# Side-chain changes in a minibinder against a WbuC cupin protein

The binder covers a surface made mostly of loops, with a stretch of strand, where charged and polar side chains lie beside aromatic and other nonpolar ones. It belongs to a Bacteroides protein, the cupin fold metalloprotein WbuC.

Target sequence: MKIIGKSIVAEVHEKSRISERLRMNYNIHESLDEDIHKLLNSLQPETFMPIHRHLHPPKKETFVLLQGAIEVLQYDDNKNIVERHLMSGESGNIICEIMPGEWHSLRVLEPDTLILEIKKGPYIPFQDIDLLK

Starting binder, 66 residues: GLEEKVKEILKKNYNEEEIAEMIEQIKKVKAEYGSEEEAAEALGEKLAIELKPSEKTLEKLRSLLQ

Backbone model:
């Protein structure tokens, strides 16, 4: 049994604040080879996230909002925004599922935003064709 | 080795997945380009799209192409 509580959350927020990426995760999965990846992602405003998709291989990705607020953005092949959804306690949108092949990014709206990410393992580096330039 | 050096450079600022990605990109440019100058330029271009590291971080990673 593993319990993840306030001390781990405080630590990952501190790491994200000082990271040059302005984000940091805490992996609940124990290795990159596990069948199911679950991680806490601490995100600060201004963090860079490229427009990307999970198609090679195809994977669904689930985001659960735990603290703060994000805007989830879906794009067409020409970088036009085709969907935009506010996820926050105020909006009431708390779970987002990204289907394989959907171009997406996040905009972080509050300091110390925390999401739970769930996706199929293993970790496989992005192919160039899964990054929208 | 290469993996330990990359982890040492990045562990305070990058997560395990990002570090694995950078290791893979460094291996690719070393294999694909015959000169250190071409490999260094290609590494900068590839990382700018995906990870956008600081110039200081990129300089440290480029030193591993030697």
């Amino acid at each position: 049994m593993k319990i993840i509580g306030k001390s781990i959350v405080a630590e990952v927020h501190e790491k994200s604040r000082i990271s040059e990426r302005l984000r940091m995760n805490y992996n609940i999965h124990e290795s990159l080879d596990e069948d199911i990846h679950k991680l806490l992602n601490s995100l600060q405003p201004e963090t860079f996230m490229p427009i990307h998709r999970h198609l090679h291989p195809p994977k669904k990705e689930t985001f659960v909002l735990l603290q703060g607020a994000i805007e989830v953005l879906q794009y067409d092949d020409n970088k036009n925004i085709v969907e935009r959804h506010l996820m926050s306690g105020e909006s009431g949108n708390i779970i987002c599922e990204i289907m394989p092949g959907e171009w997406h990014s996040l905009r972080v709206l509050e300091p110390d935003t925390l999401i739970l990410e769930i996706k199929k393992g293993p970790y496989i580096p992005f192919q160039d064709i899964d990054l929208l330039k | 080795g290469l993996e330990e050096k990359v982890k040492e450079i990045l562990k305070k600022n990058y997560n395990e997945e990002e570090i694995a990605e950078m290791i893979e990109q460094i291996k690719k440019v070393k294999a694909e380009y015959g000169s250190e100058e071409e490999a260094a330029e290609a590494l900068g271009e590839k990382l700018a799209i995906e990870l956008k590291p600081s110039e200081k971080t990129l300089e440290k990673l480029r030193s591993l192409l030697q």

Every structure here, like every gain, loss or tie in binding, is computed rather than measured. Each candidate is built from, and compared with, the best design so far, called the template.

## N13→D/E50→M

I only have budget for candidates that improve binding. Does N13→D/E50→M qualify?

It qualifies; predicted binding goes up. Binder loop residue 13 keeps its hydrogen bonds to target S19 and E20, despite now sharing E20's charge. In helix 3, binder M50 only grazes target L131, which glutamate packed against. These contacts leave the gain unexplained. Both changes enter the template.

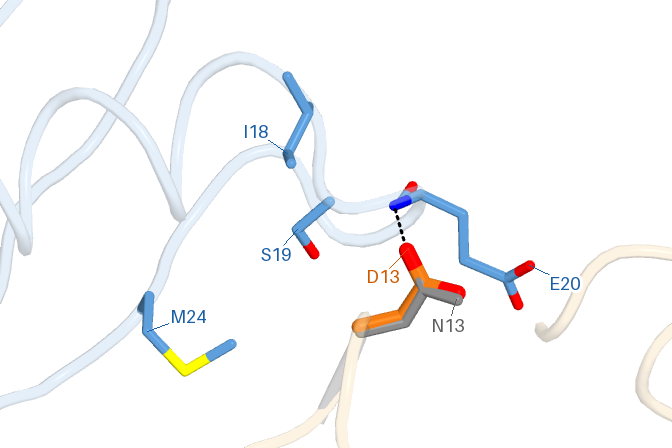
N13→D near target S19 and E20, with the old side chain gray, the new one orange and target residues blue. In every panel, a dashed line is a polar contact in that particular model; the text goes by what most predictions agree on, which may be fewer bonds.

## N15→P/E16→D

Is binding diminished by N15→P/E16→D?

Yes, sharply, in the prediction, and no reliable pose emerges. In the template, binder N15 rests against target N25 just before helix 2, while binder E16 hydrogen-bonds to target N27. Proline may distort this junction, and aspartate may fall short.

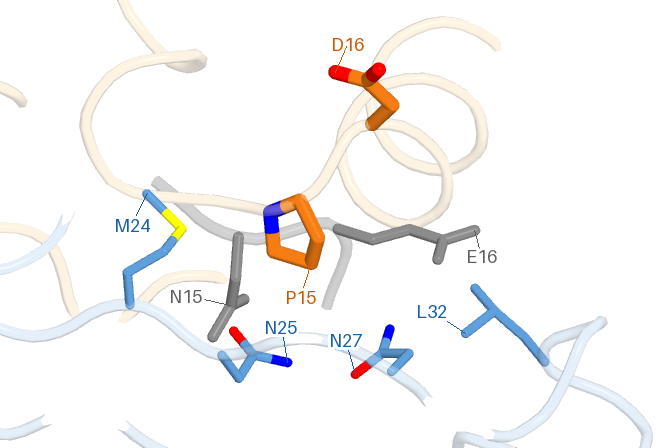
N15→P/E16→D with target M24, N25, N27 and L32.

## E24→Y/I49→P

Would the binder bind better or worse after E24→Y/I49→P?

Better, as modelled. In helix 2, binder Y24 lies against target P125 as glutamate did, and an aromatic ring plausibly suits proline better. In helix 3, binder P49 retains target K133 but loses L131, while binder M50 gains target F126. Both changes carry forward, their separate contributions unknown.

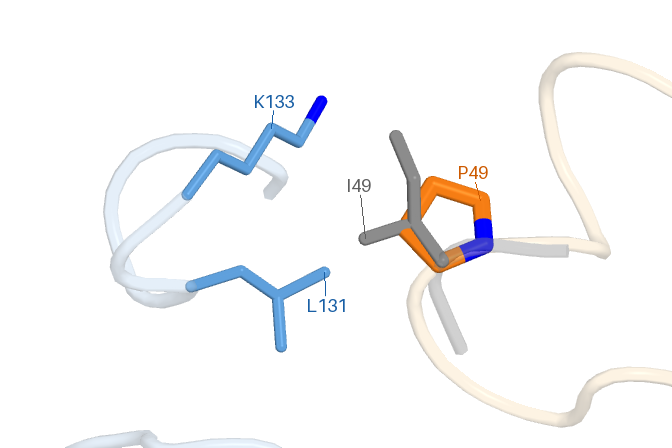
I49→P beside target L131 and K133.

## N15→I/E16→T

What's the binding outcome of N15→I/E16→T?

A large predicted reduction, with no dependable placement of the binder. The replaced residues hydrogen-bond to target N25 and N27. Isoleucine's side chain cannot do so, and threonine has less reach than glutamate.

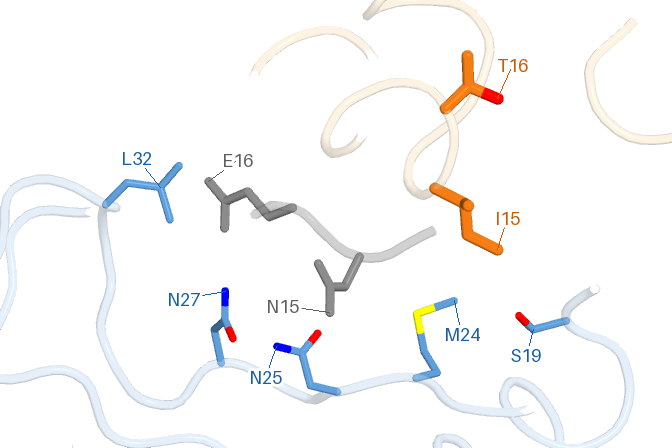
N15→I/E16→T laid onto the template's pose, near target N25, N27 and L32.

## E17→S/L51→D

Does E17→S/L51→D earn a place in the budget?

It doesn't; computed binding drops steeply. Binder E17, in helix 2, hydrogen-bonds to target N25, N27 and H29, whereas serine merely touches target L32. In helix 3, binder D51 forms salt bridges with target R21 and R23, which apparently cannot compensate.

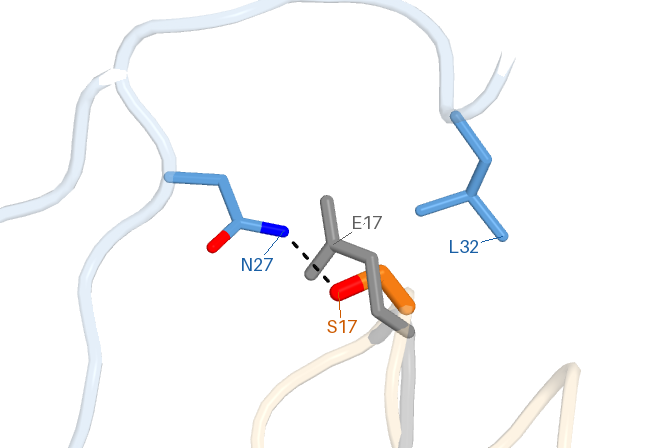
E17→S near target N27 and L32, with the old binder laid onto the new pose.

## L51→V/K52→M

Does L51→V/K52→M diminish binding?

Yes, predicted binding is diminished. Binder V51 preserves the backbone hydrogen bond to target R21, and binder loop residue 52 still meets target F48. Binder M50 loses target F126, a possible cause, although binder E18 gains a salt bridge to target R23.

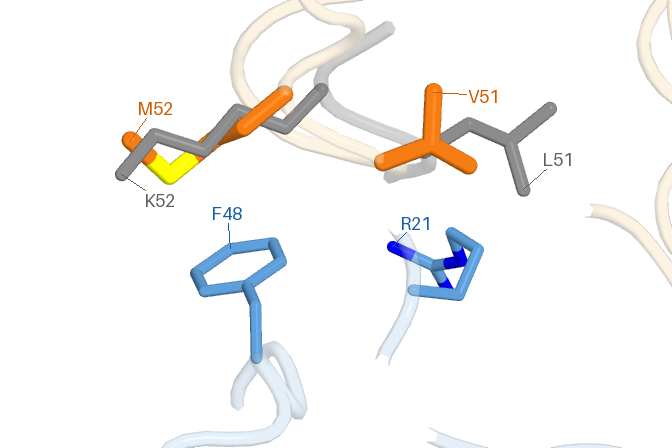
L51→V/K52→M with target R21 and F48.

## Y14→W/E16→V

Is binding better or worse after Y14→W/E16→V?

Much worse, by the computed estimate. Binder loop residue 14 stays against target E20 and R21 but loses its hydrogen bond to E20. Binder V16 cannot reproduce glutamate's bond to target N27, and binder D13 loses its hydrogen bonds too.

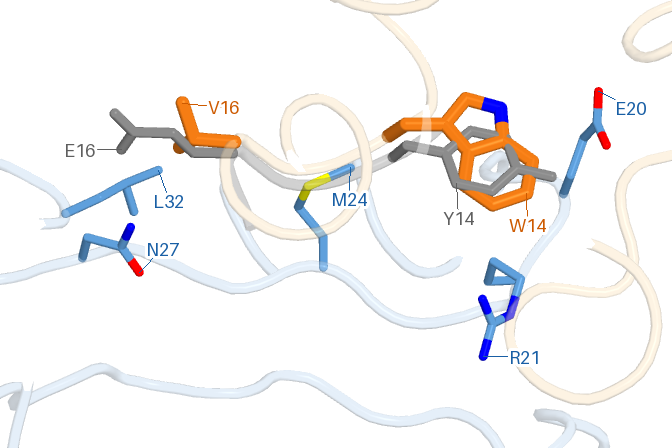
Y14→W/E16→V with target E20, R21, N27 and L32.

## E21→V/K52→L

What does E21→V/K52→L do to binding?

A large reduction is predicted, and the pose is uncertain. Binder E21, in helix 2, hydrogen-bonds to target Y123 and the F126 backbone. Valine's side chain cannot, though replacing binder K52 beside target F48 may also matter.

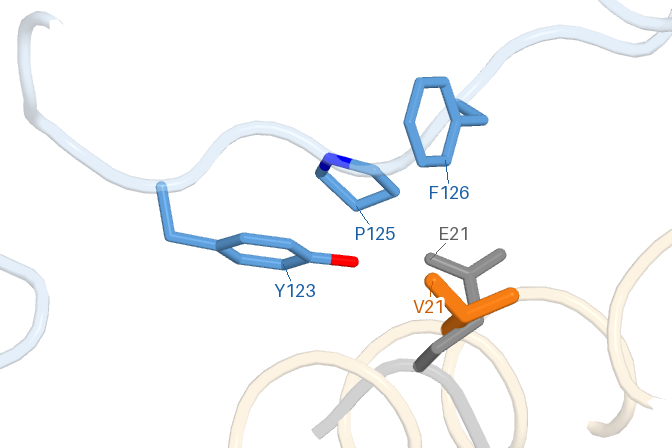
E21→V with target Y123, P125 and F126.

## E21→Y/T57→I

With budget only for improvements, does E21→Y/T57→I qualify?

It doesn't; modelled binding is about flat, so the template stands. Binder Y21 gives up glutamate's hydrogen bonds but stays against target P125 and F126, where its ring may compensate. In helix 4, binder I57 loses threonine's hydrogen bond to target E20.

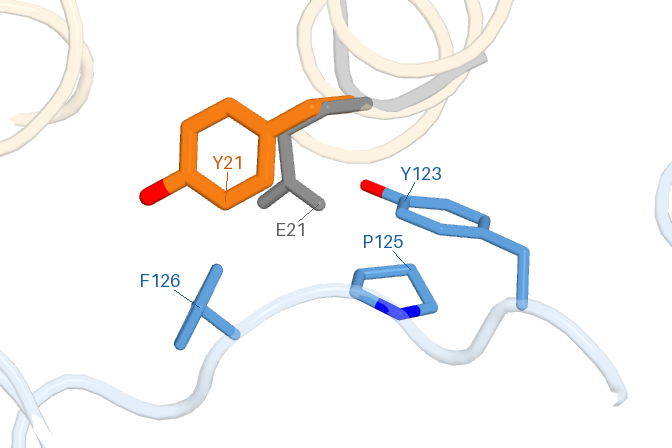
E21→Y with target Y123, P125 and F126.

## Y24→T/S54→F

Is binding diminished in the Y24→T/S54→F candidate?

Yes, a severe loss is expected, and no trustworthy pose is found. Binder loop residue S54 hydrogen-bonds to target E20 through both backbone and side chain. Phenylalanine replaces that hydroxyl with bulk, while binder T24 lacks the ring that met target P125. Either could be responsible.

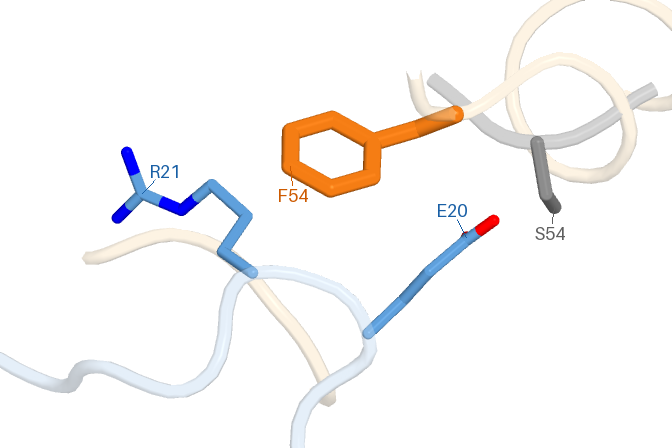
S54→F beside target E20 and R21.

## D13→W/P49→Y

Would D13→W/P49→Y bind better or worse?

Worse, the prediction suggests. Binder W13 adds contact with target I18, and binder Y49 hydrogen-bonds to the backbone of target L132 and K133. However, binder residue 13 loses its bond to target E20's backbone, and binder M50 leaves target F126. These losses may outweigh the additions.

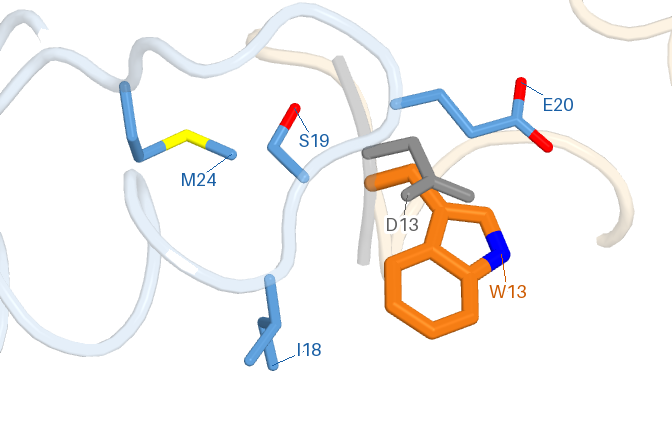
D13→W with target I18, S19 and E20.

## E16→V/L51→W

What's the outcome of E16→V/L51→W?

A large reduction in computed binding. Binder V16 only brushes target N27 and L32, formerly glutamate's partners, and binder W51 loses the backbone hydrogen bond to target R21, perhaps because its bulk shifts the chain.

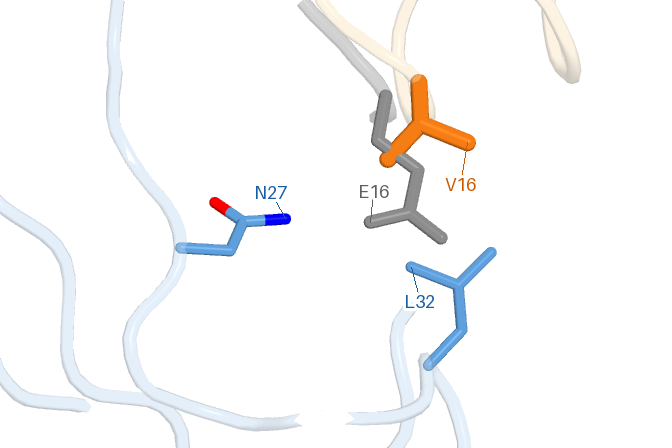
E16→V beside target N27 and L32.

## N15→I/E21→S

Is N15→I/E21→S worth the budget?

No; predicted binding falls sharply. Binder I15 touches target M24 and N25 without asparagine's hydrogen bond, and binder S21 scarcely reaches target Y123 and P125. Binder E16 and E17 also lose hydrogen bonds, suggesting that these polar contacts depend on one another.

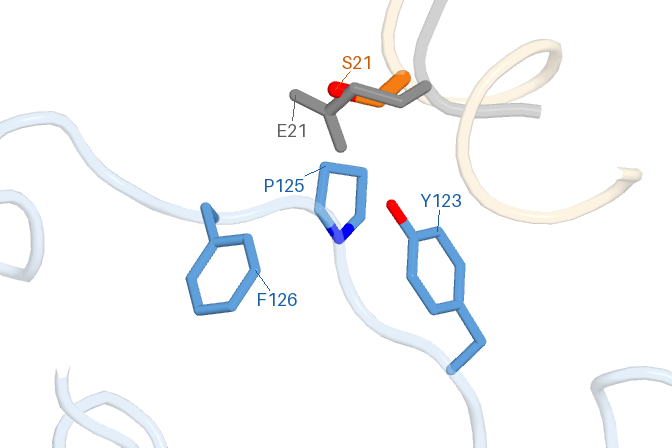
E21→S with target Y123, P125 and F126.

## E17→D/M50→E

Does E17→D/M50→E weaken binding?

Yes, greatly, as modelled, leaving no credible pose. Aspartate keeps the charge but may be too short to bridge target N25, N27 and H29. Binder E50 also restores a charge where methionine lay against the target's nonpolar F126 and L131.

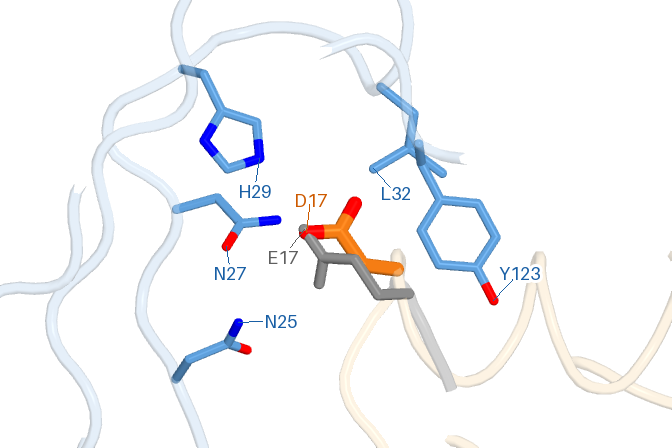
E17→D laid onto the template's pose, near target N25, N27 and H29.

## E21→D/P53→M

Will binding be better or worse with E21→D/P53→M?

Worse, according to the prediction. Binder D21 still hydrogen-bonds to target Y123 and F126 but no longer packs against P125 and F126, hinting that this packing matters. Binder loop residue 53 only skims target E20, before and after.

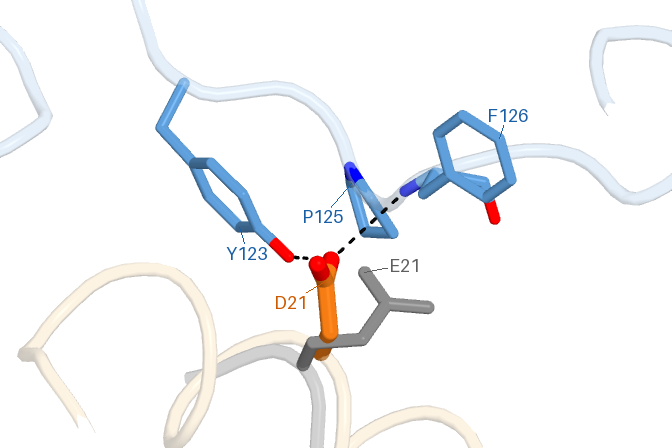
E21→D with target Y123, P125 and F126.

## K11→L/E17→S

How does binding respond to K11→L/E17→S?

With a predicted reduction. In helix 1, binder residue 11 hardly meets target M24 in either form. Binder S17 loses the hydrogen bonds to target N25, N27, H29 and Y123, making it the likelier cause.

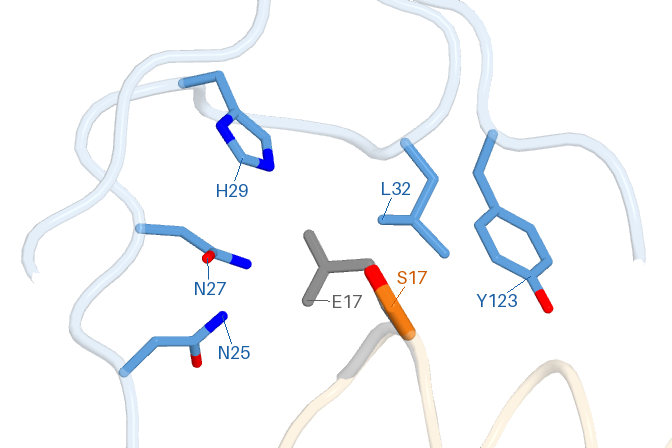
E17→S with target N25, N27, H29 and Y123.

## L51→Y/K52→L

If I fund only improvements, does L51→Y/K52→L qualify?

It doesn't; expected binding plunges, and the pose is unresolved. Tyrosine might crowd the backbone bond from binder residue 51 to target R21, or branched leucine might fit target F48 less well than flexible lysine.

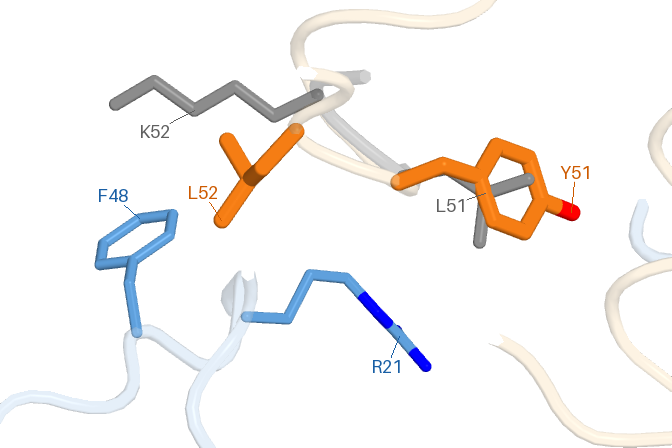
L51→Y/K52→L with target R21 and F48.

## N15→F/E16→D

Is binding diminished after N15→F/E16→D?

Yes, computed binding is far weaker. Binder F15 lies against target M24 and N25 but forfeits the hydrogen bond, while binder D16 barely reaches target N27 and L32. Added nonpolar contact seems a poor substitute for these polar bonds.

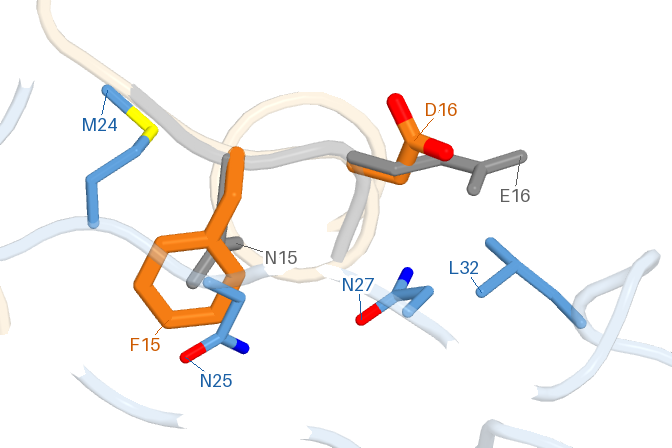
N15→F/E16→D with target M24, N25, N27 and L32.

## E21→Y/P49→W

Would the binder bind better or worse after E21→Y/P49→W?

Better, in the prediction. Binder Y21 again loses glutamate's hydrogen bonds while resting against target P125 and F126. Binder W49 meets target K133, as proline did, but offers a broader surface, and binder K46 gains a salt bridge to target D128. Since E21→Y was neutral alongside T57→I, either tryptophan helps here or isoleucine masked a benefit there, or both. Both changes are kept.

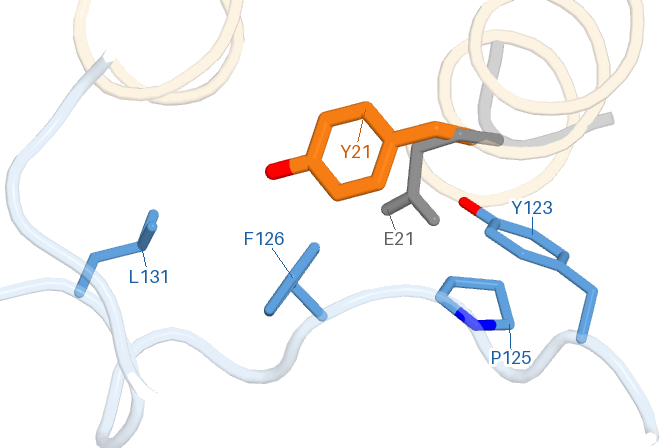
E21→Y with target Y123, P125, F126 and L131.

## N13→D/E21→Y/E24→Y/I49→W/E50→M

The best design carries these five changes and is predicted to bind far better than the starting binder, with a confidently modelled interface.

Final sequence: GLEEKVKEILKKDYNEEEIAYMIYQIKKVKAEYGSEEEAAEALGEKLAWMLKPSEKTLEKLRSLLQ

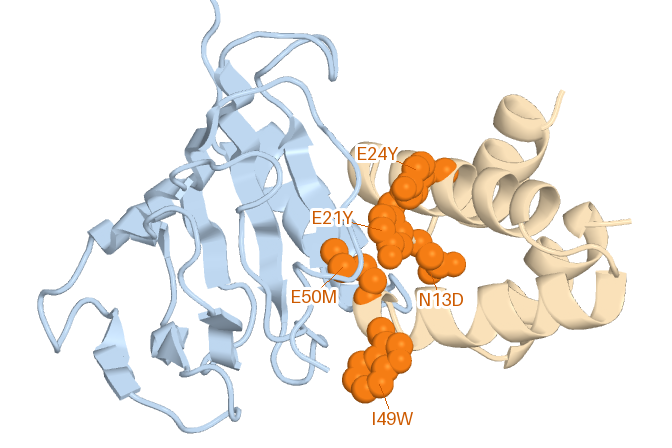
The final complex, with the target pale blue, the binder pale orange and side chains that differ from the start as orange spheres.

## What this target wants

The predictions favor a polar core: binder N15, E16 and E17, hydrogen-bonded along target N25, N27 and H29. Every candidate altering these three fares worse, even when aspartate preserves the charge. Nearby, binder D13, Y14 and S54 hold the target's S19–R21 loop, with binder L51 bonding through its backbone to target R21 and binder K52 against target F48.

Toward target P125, F126, L131 and K133, the predictions favor aromatic or nonpolar binder side chains: tyrosines at 21 and 24, tryptophan at 49 and methionine at 50. They disfavor short side chains at binder position 21, replacements of binder L51 or K52, and bulk that costs hydrogen bonds around the polar core. Because all changes come in pairs, each single-position preference remains an inference.